The starting design is a 64-residue minibinder modelled against an acyl-CoA thioester hydrolase from Alphaproteobacteria.

Target sequence: MTSESEAAGFRQDDWYCLPLRIYYEDTDAGGIVYYANYLRFAERARTEMLRHAGIEQQAFRAQNGLIFAVSSCQIHYRQPARLDDRIIVKTRVEAMTAARIKMQQEIWRDGDRLTDLEVWIVCLREDGRPARVPSMVKASLELFTREGKAD

Starting design: MKYKVEVKAKIDKDKILTVKLKIKNINKLGFDFTNKMPMDDDEDVEKFIKQQVDYQIDQFKKIQ

Predicted structure:
């Protein structure tokens, strides 16, 4: 069995794609997804992308004394997801600096984009001070990185 | 030291709610959040704002 057959999601071009099903627990009494749950889906997708790239965050923290935290998030809700929907959370790295990673995320149901996010992730030491993103992390995320040229 | 939270919310003429949250920390590591969403006529805007703000503050506290 290859690691891909056990993965929660898959790569499509430079996007990491995490398929999810909407269950009752995700929805309000009206049958639509609670707005906060889109943020949870996005966080799960970022975590799974890192794991797919070989970065287990708890072990990474233990070995390096580093954590990743969200420094900013913009979220635009366009259409709701509903009970039994199949959605895909797509995640792509848009840019990396010395200490930060900018990610674009999109949540799709078939051909409809339901939500999009722009997220800045910072690398921190455990005392909360900024730290450089290790070169091994940047190399591992290259698979999911939009090409750095404006084109 | 403590952190400060600023919240701004507006509904425009097209019934689009924008909620902006800023958390400022003395070590310069803060958190900026923007939520933009359409609101139906009978939706409880205050409830949605509270849910968004509470969620974000909760997440911020987890990294302290």
């Amino acid at each position: 069995m290859t690691s891909e057959s056990e993965a929660a999601g898959f790569r499509q071009d430079d996007w990491y794609c995490l398929p999810l099903r909407i269950y009752y627990e995700d929805t309000d009494a009206g049958g639509i997804v609670y707005y906060a749950n889109y943020l949870r889906f996005a966080e799960r997708a970022r975590t799974e992308m890192l794991r797919h790239a070989g970065i287990e965050q708890q072990a990474f923290r233990a070995q390096n004394g580093l954590i990743f935290a969200v420094s900013s998030c913009q979220i635009h809700y366009r259409q709701p997801a509903r009970l039994d929907d199949r959605i895909i959370v797509k995640t792509r790295v848009e840019a990396m600096t010395a200490a930060r990673i900018k990610m674009q995320q999109e949540i799709w149901r078939d051909g409809d984009r339901l939500t999009d996010l722009e997220v800045w992730i910072v690398c921190l030491r455990e005392d909360g001070r900024p730290a450089r993103v290790p070169s091994m992390v940047k190399a591992s995320l290259e698979l999911f990185t939009r090409e750095g040229k404006a084109d | 030291m403590k952190y400060k939270v600023e919240v701004k919310a507006k509904i425009d003429k097209d019934k689009i709610l924008t909620v902006k949250l800023k958390i400022k920390n003395i070590n310069k590591l803060g958190f900026d959040f923007t939520n933009k969403m359409p609101m139906d006529d009978d939706e409880d805007v205050e409830k949605f704002i509270k849910q968004q703000v509470d969620y974000q503050i909760d997440q911020f506290k987890k990294i302290q």

The binder's third strand lies along a target strand, with binder D32, T34 and K36 making backbone hydrogen bonds to target S71, C73, I75 and Y77. Binder F31, F33 and M37 pack alongside, and loop residue L29 meets target L124. From the binder's helix, F48 rests on target Y35, and Y55 on target A36, L39 and R40. All structures and binding outcomes here are model predictions, and none comes from an assay.

## Candidate 1: position 48

Mutating F to W at position 48 weakens predicted binding. Either ring contacts target Y35, so the larger indole finds no new partner and may fit the space less well.

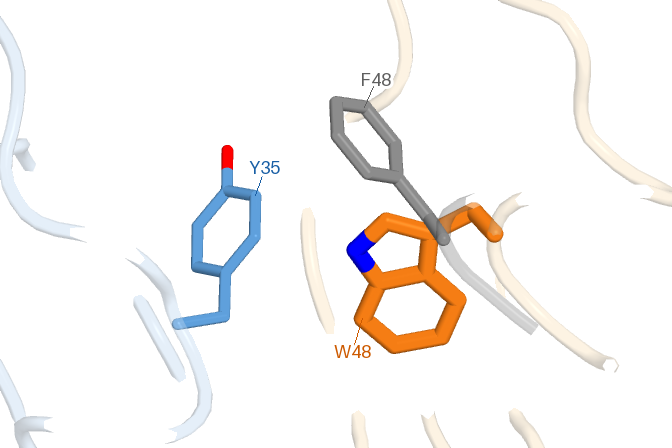
F to W at position 48 beside target Y35, with the old side chain gray, the new one orange and the target blue. Only one of the repeated predictions is pictured each time, with dashes for its possible hydrogen bonds; only those that persist from model to model count as bonds in the text.

## Candidate 2: position 33

For this binder, F to Y at position 33 helps predicted binding and is carried forward. The ring stays against target L39, C73 and I75, while binder L29 gains contact with target S71. The added hydroxyl has no evident hydrogen-bond partner, leaving its role uncertain.

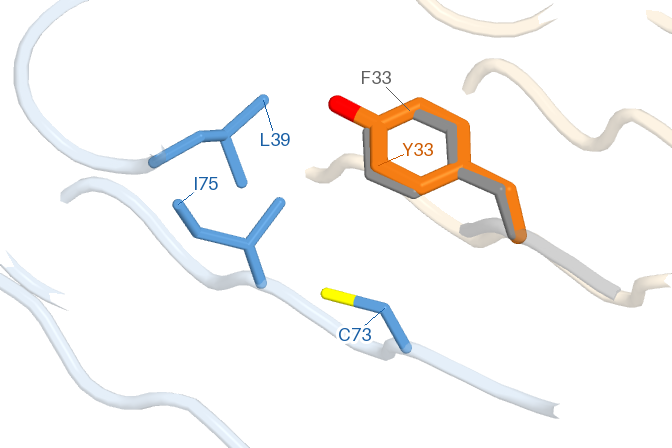
F to Y at position 33, with target L39, C73 and I75.

## Candidate 3: position 51

Changing Q to E at position 51 makes essentially no difference to the modelled complex and is not retained. Neither side chain touches the target consistently.

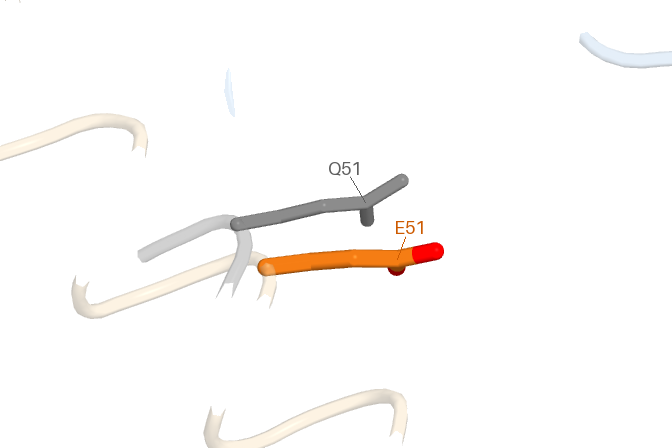
Q to E at position 51, with no target residue near enough to draw.

## Candidate 4: positions 28, 32, 33 and 36

With K to D at position 28, D to V at 32, Y to W at 33 and K to Y at 36, the binder is predicted to engage less strongly than the running best. The strand pairing survives, but binder W33 trades target L39 and I75 for V70, and binder V32 lacks the former contact with target S72. New contacts elsewhere apparently fail to compensate, though no single mutation can be blamed.

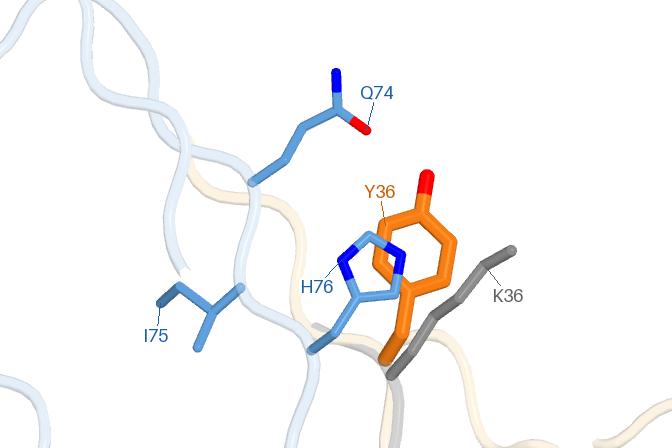
K to Y at position 36, with target Q74, I75 and H76.

## Candidate 5: position 37

Mutating M to L at position 37 lowers predicted affinity. Leucine still meets target Y35 and Y77, but binder L29 leaves target S71, V122 and L124 for P130. The branched side chain may seat the binder differently.

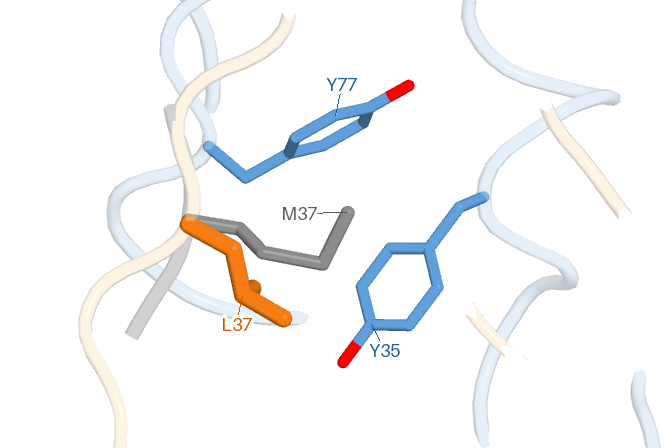
M to L at position 37, with target Y35 and Y77.

## Candidate 6: position 36

K to E at position 36 greatly hinders predicted binding. The backbone hydrogen bonds persist, but packing against target H76 disappears. Glutamate may be too short to cover that ring, or its negative charge may be unwelcome.

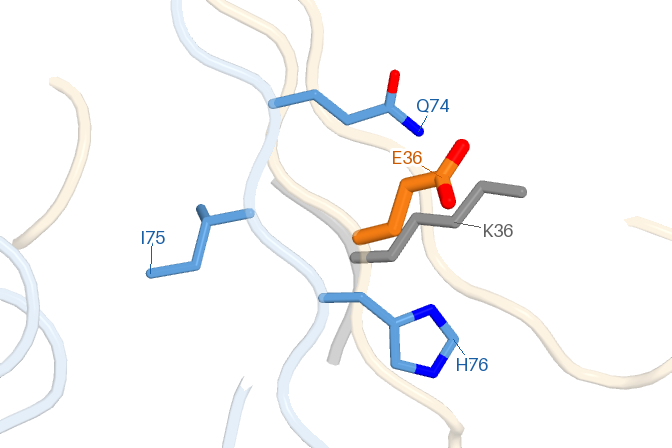
K to E at position 36, with target Q74, I75 and H76.

## Candidate 7: position 38

The computed consequence of P to A at position 38 is a large loss, with no reliable placement of the binder. Proline rests against target Y77 and restricts the backbone, so its ring may shape the end of the pairing strand.

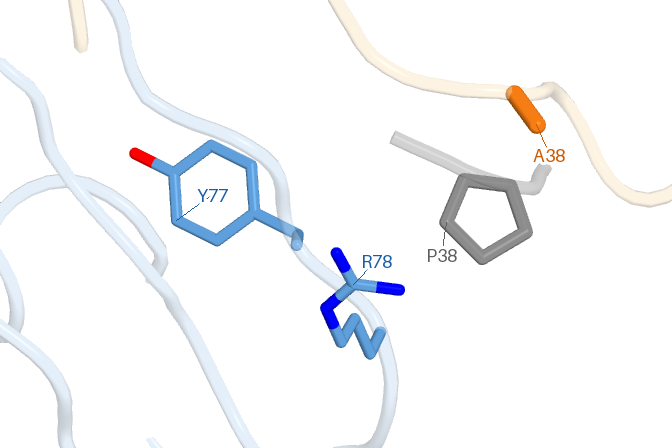
P to A at position 38, with target Y77 and R78.

## Candidate 8: positions 31, 36, 38 and 55

The variant with F to H at position 31, K to R at 36, P to H at 38 and Y to E at 55 is predicted to bind far less strongly than the running best. The model cannot dock it convincingly. Binder F31 had covered target V70 through C73, and binder Y55 target A36 and L39, so more polar replacements plausibly cost hydrophobic packing, although the effects are inseparable.

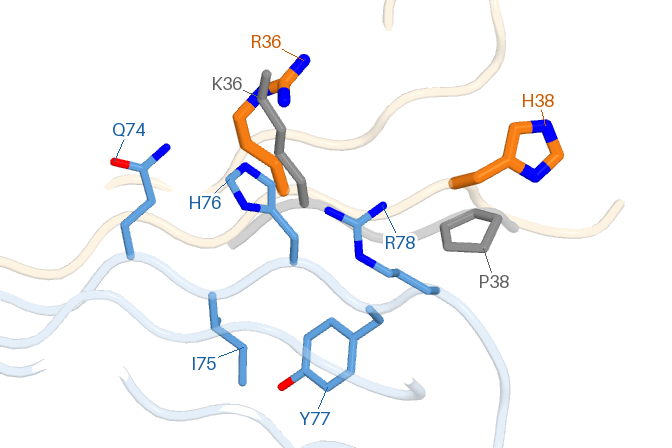
K to R at position 36 and P to H at 38, with target Q74 through R78.

## Candidate 9: position 34

Mutating T to Y at position 34 sharply weakens predicted binding. Its backbone bonds and contact with target Q74 remain, but binder L29 and F31 lose target S71 and S72, respectively. Small, β-branched threonine suits a strand, and a bulky ring may disturb the neighbouring fit.

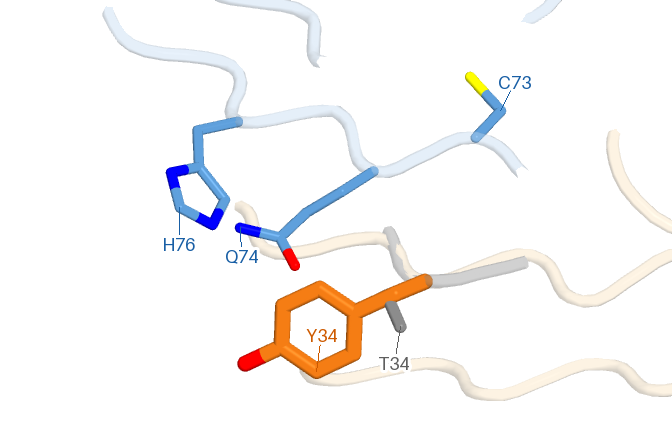
T to Y at position 34, with target C73, Q74 and H76.

## Candidate 10: position 1

M to G at position 1 improves predicted binding, giving a new running best. Neither residue holds onto the target, and binder L29 loses target V122, so the contacts do not explain the gain.

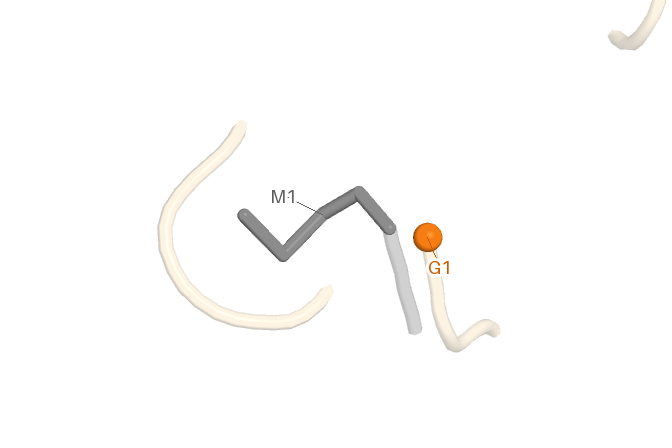
M to G at position 1, with no target residue within drawing range.

## Candidate 11: positions 34, 36, 48 and 55

Combining T to V at position 34, K to H at 36, F to I at 48 and Y to L at 55 brings a large predicted loss and no dependable binding geometry. The helix gives up aromatic rings facing target Y35, A36 and L39 while the pairing strand also changes, and either could contribute.

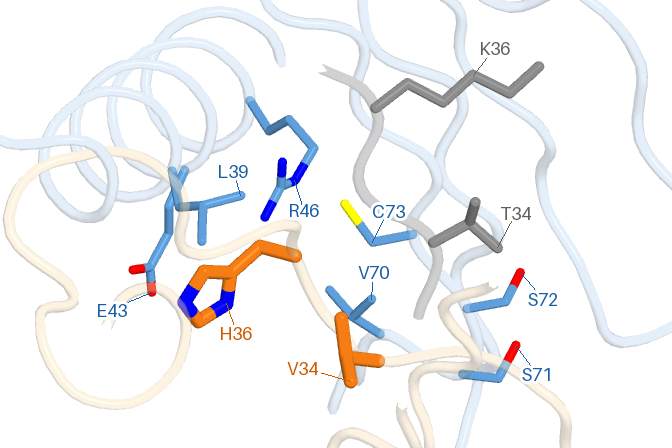
K to H at position 36 and T to V at 34, overlaid on the earlier pose, with target L39, E43, R46 and V70 through C73.

## Candidate 12: position 35

With N to S at position 35, the binder is expected to engage more strongly than the running best, which it replaces. Serine only grazes target I75 and Y77, where asparagine packed, while binder L29 regains target V122 and binder Y55 regains target R40. A smaller side chain may let the surrounding surfaces settle together.

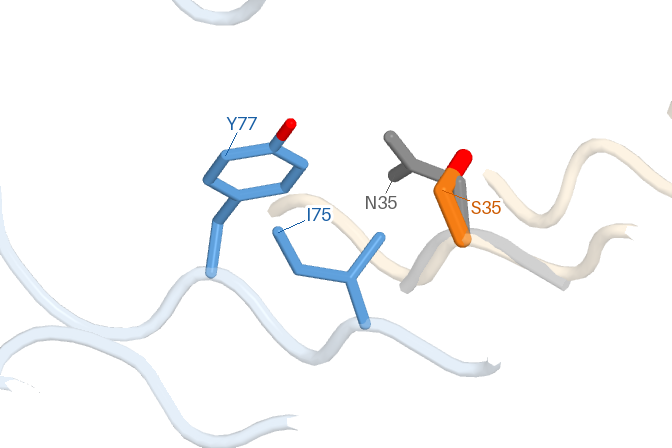
N to S at position 35, with target I75 and Y77.

## Candidate 13: position 38

Mutating P to K at position 38 weakens modelled binding. Proline here brushes target Y77 and R78, and lysine only Y77. With so little contact at stake, this result, like that for alanine, suggests that proline's backbone constraint matters.

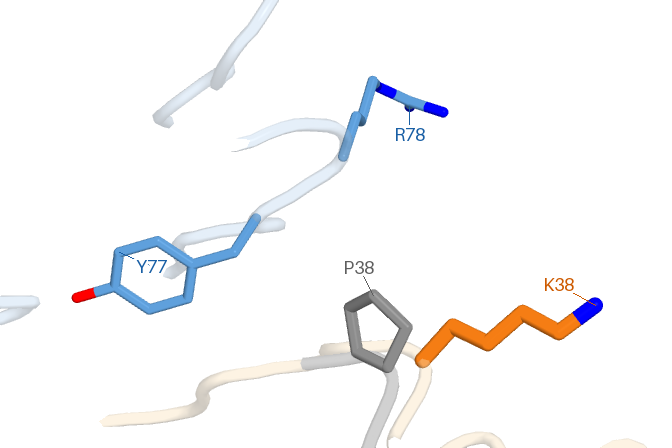
P to K at position 38, with target Y77 and R78.

## Candidate 14: positions 37, 51, 52 and 61

Together, M to L at position 37, Q to E at 51, Q to I at 52 and K to E at 61 help predicted binding, and all are carried forward. Binder E51 now lies against target Y34, Y35 and A36, hydrogen-bonding to the backbone of the latter two, whose amides can suit a carboxylate. Binder I52 adds nonpolar contact with target Y35, L37 keeps methionine's partners, and E61 stays clear of the target.

Binder E43 also hydrogen-bonds to target Y35, and binder F48 reaches target Y77. Earlier, L37 alone was unfavourable and E51 alone neutral, so context appears to matter, and no single mutation earns the credit.

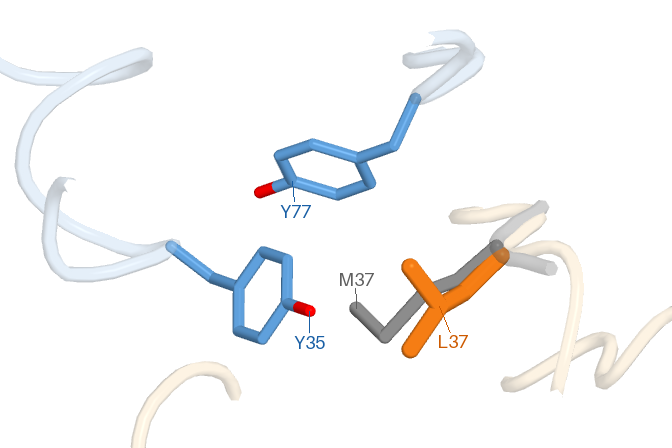
M to L at position 37, with target Y35 and Y77.

## Candidate 15: positions 27, 29, 36 and 37

For N to E at position 27, L to N at 29, K to W at 36 and L to W at 37, the predicted effect is a large loss, and the binder's placement becomes uncertain. Binder L29 had lain against target S71, V122, L124 and P130, a mostly nonpolar patch ill suited to asparagine. The tryptophans could also crowd the strand.

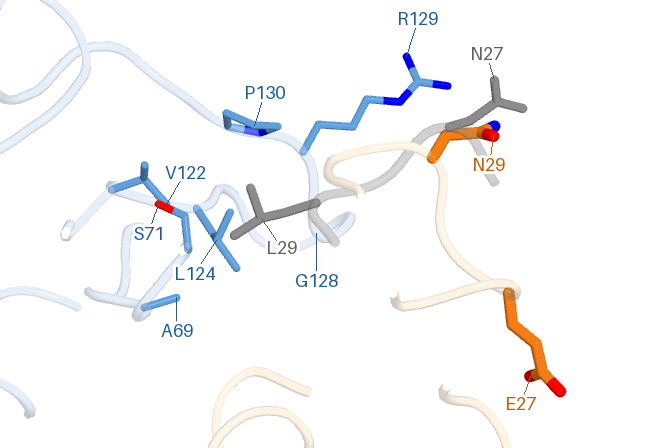
L to N at position 29 and N to E at 27, overlaid on the earlier pose, with target residues including S71, V122, L124 and P130.

## Candidate 16: position 36

The variant with K to Y at position 36 is predicted to bind about as strongly as the running best and is not adopted. Tyrosine preserves the backbone bonds and packing on target H76, and adds target Q74. Given the glutamate result, covering H76 seems more important than a positive charge.

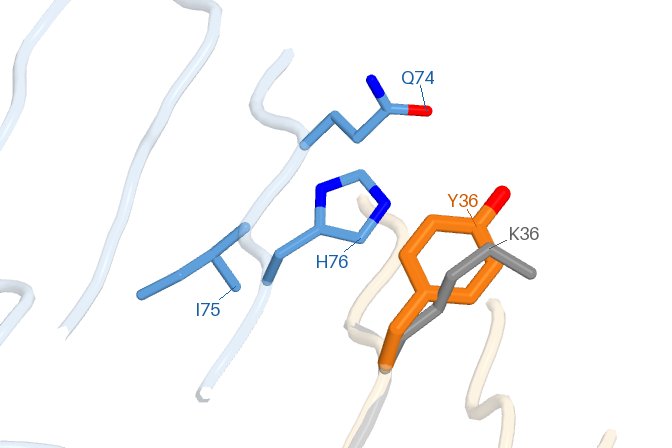
K to Y at position 36, with target Q74, I75 and H76.

## Candidate 17: position 30

Mutating G to E at position 30 reduces predicted binding. Glutamate only skims target V70 and S71, while binder L29 loses target S71, V122 and L124. Despite gains elsewhere, the loop may need glycine's flexibility to position that leucine.

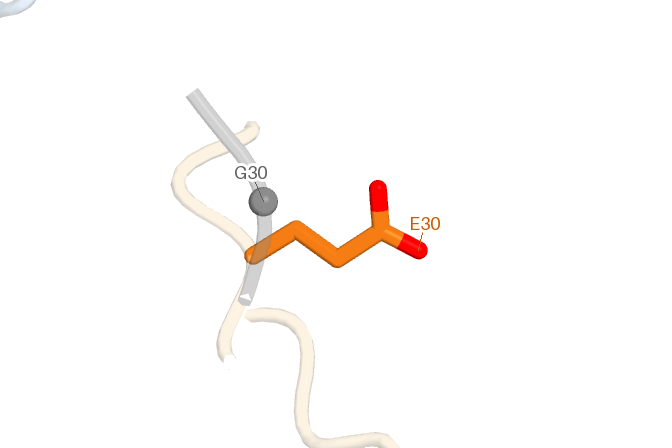
G to E at position 30, with no target residue close enough to show.

## Candidate 18: position 58

D to E at position 58 is roughly neutral for predicted binding, so the running best stands. The longer acid reaches target R40 only fleetingly, with no steady salt bridge.

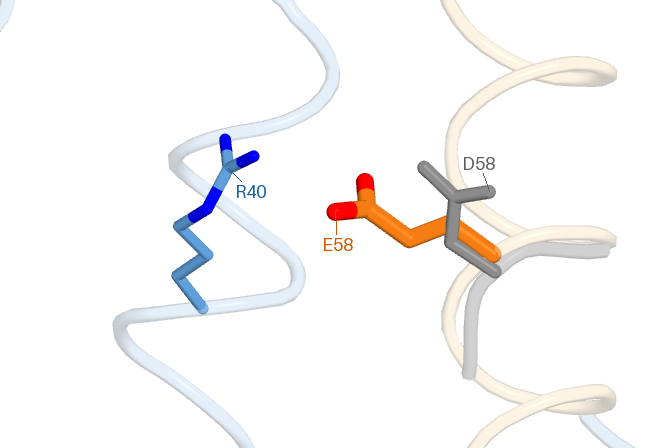
D to E at position 58, with target R40.

## The final design

Candidate 14 is the best overall, with a confidently modelled interface and far better predicted binding than the start. Its mutations leave G1, Y33, S35, L37, E51, I52 and E61 in the binder.

Final design: GKYKVEVKAKIDKDKILTVKLKIKNINKLGFDYTSKLPMDDDEDVEKFIKEIVDYQIDQFEKIQ

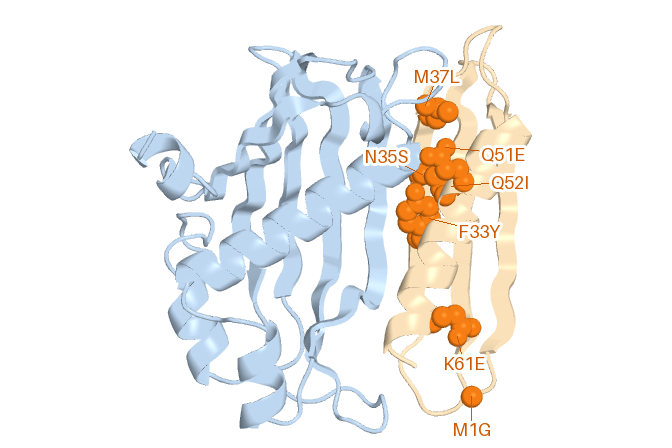
The final complex, with the target pale blue, the binder pale orange and the mutated side chains as orange spheres.

The predictions favor a binder strand paired through positions 32, 34 and 36 with target S71 to Y77. Along it, they favor aromatic F31 and Y33, threonine at 34, small serine at 35, lysine or tyrosine at 36 to cover target H76, and proline at 38. Before the strand, binder L29 supplies a nonpolar side chain for target V122 and L124, with glycine beside it at 30. Around target Y35, the favored combination is nonpolar L37, F48 and I52 with hydrogen-bonding E43 and E51, while binder Y55 covers target A36, L39 and R40.

The modelled outcomes argue against extra bulk at binder positions 34 and 48, glutamate at 30 or 36, and replacing P38. Polar residues at 29, 31 and 55 and tryptophan at 33 also look unfavourable, although these appear only alongside other mutations.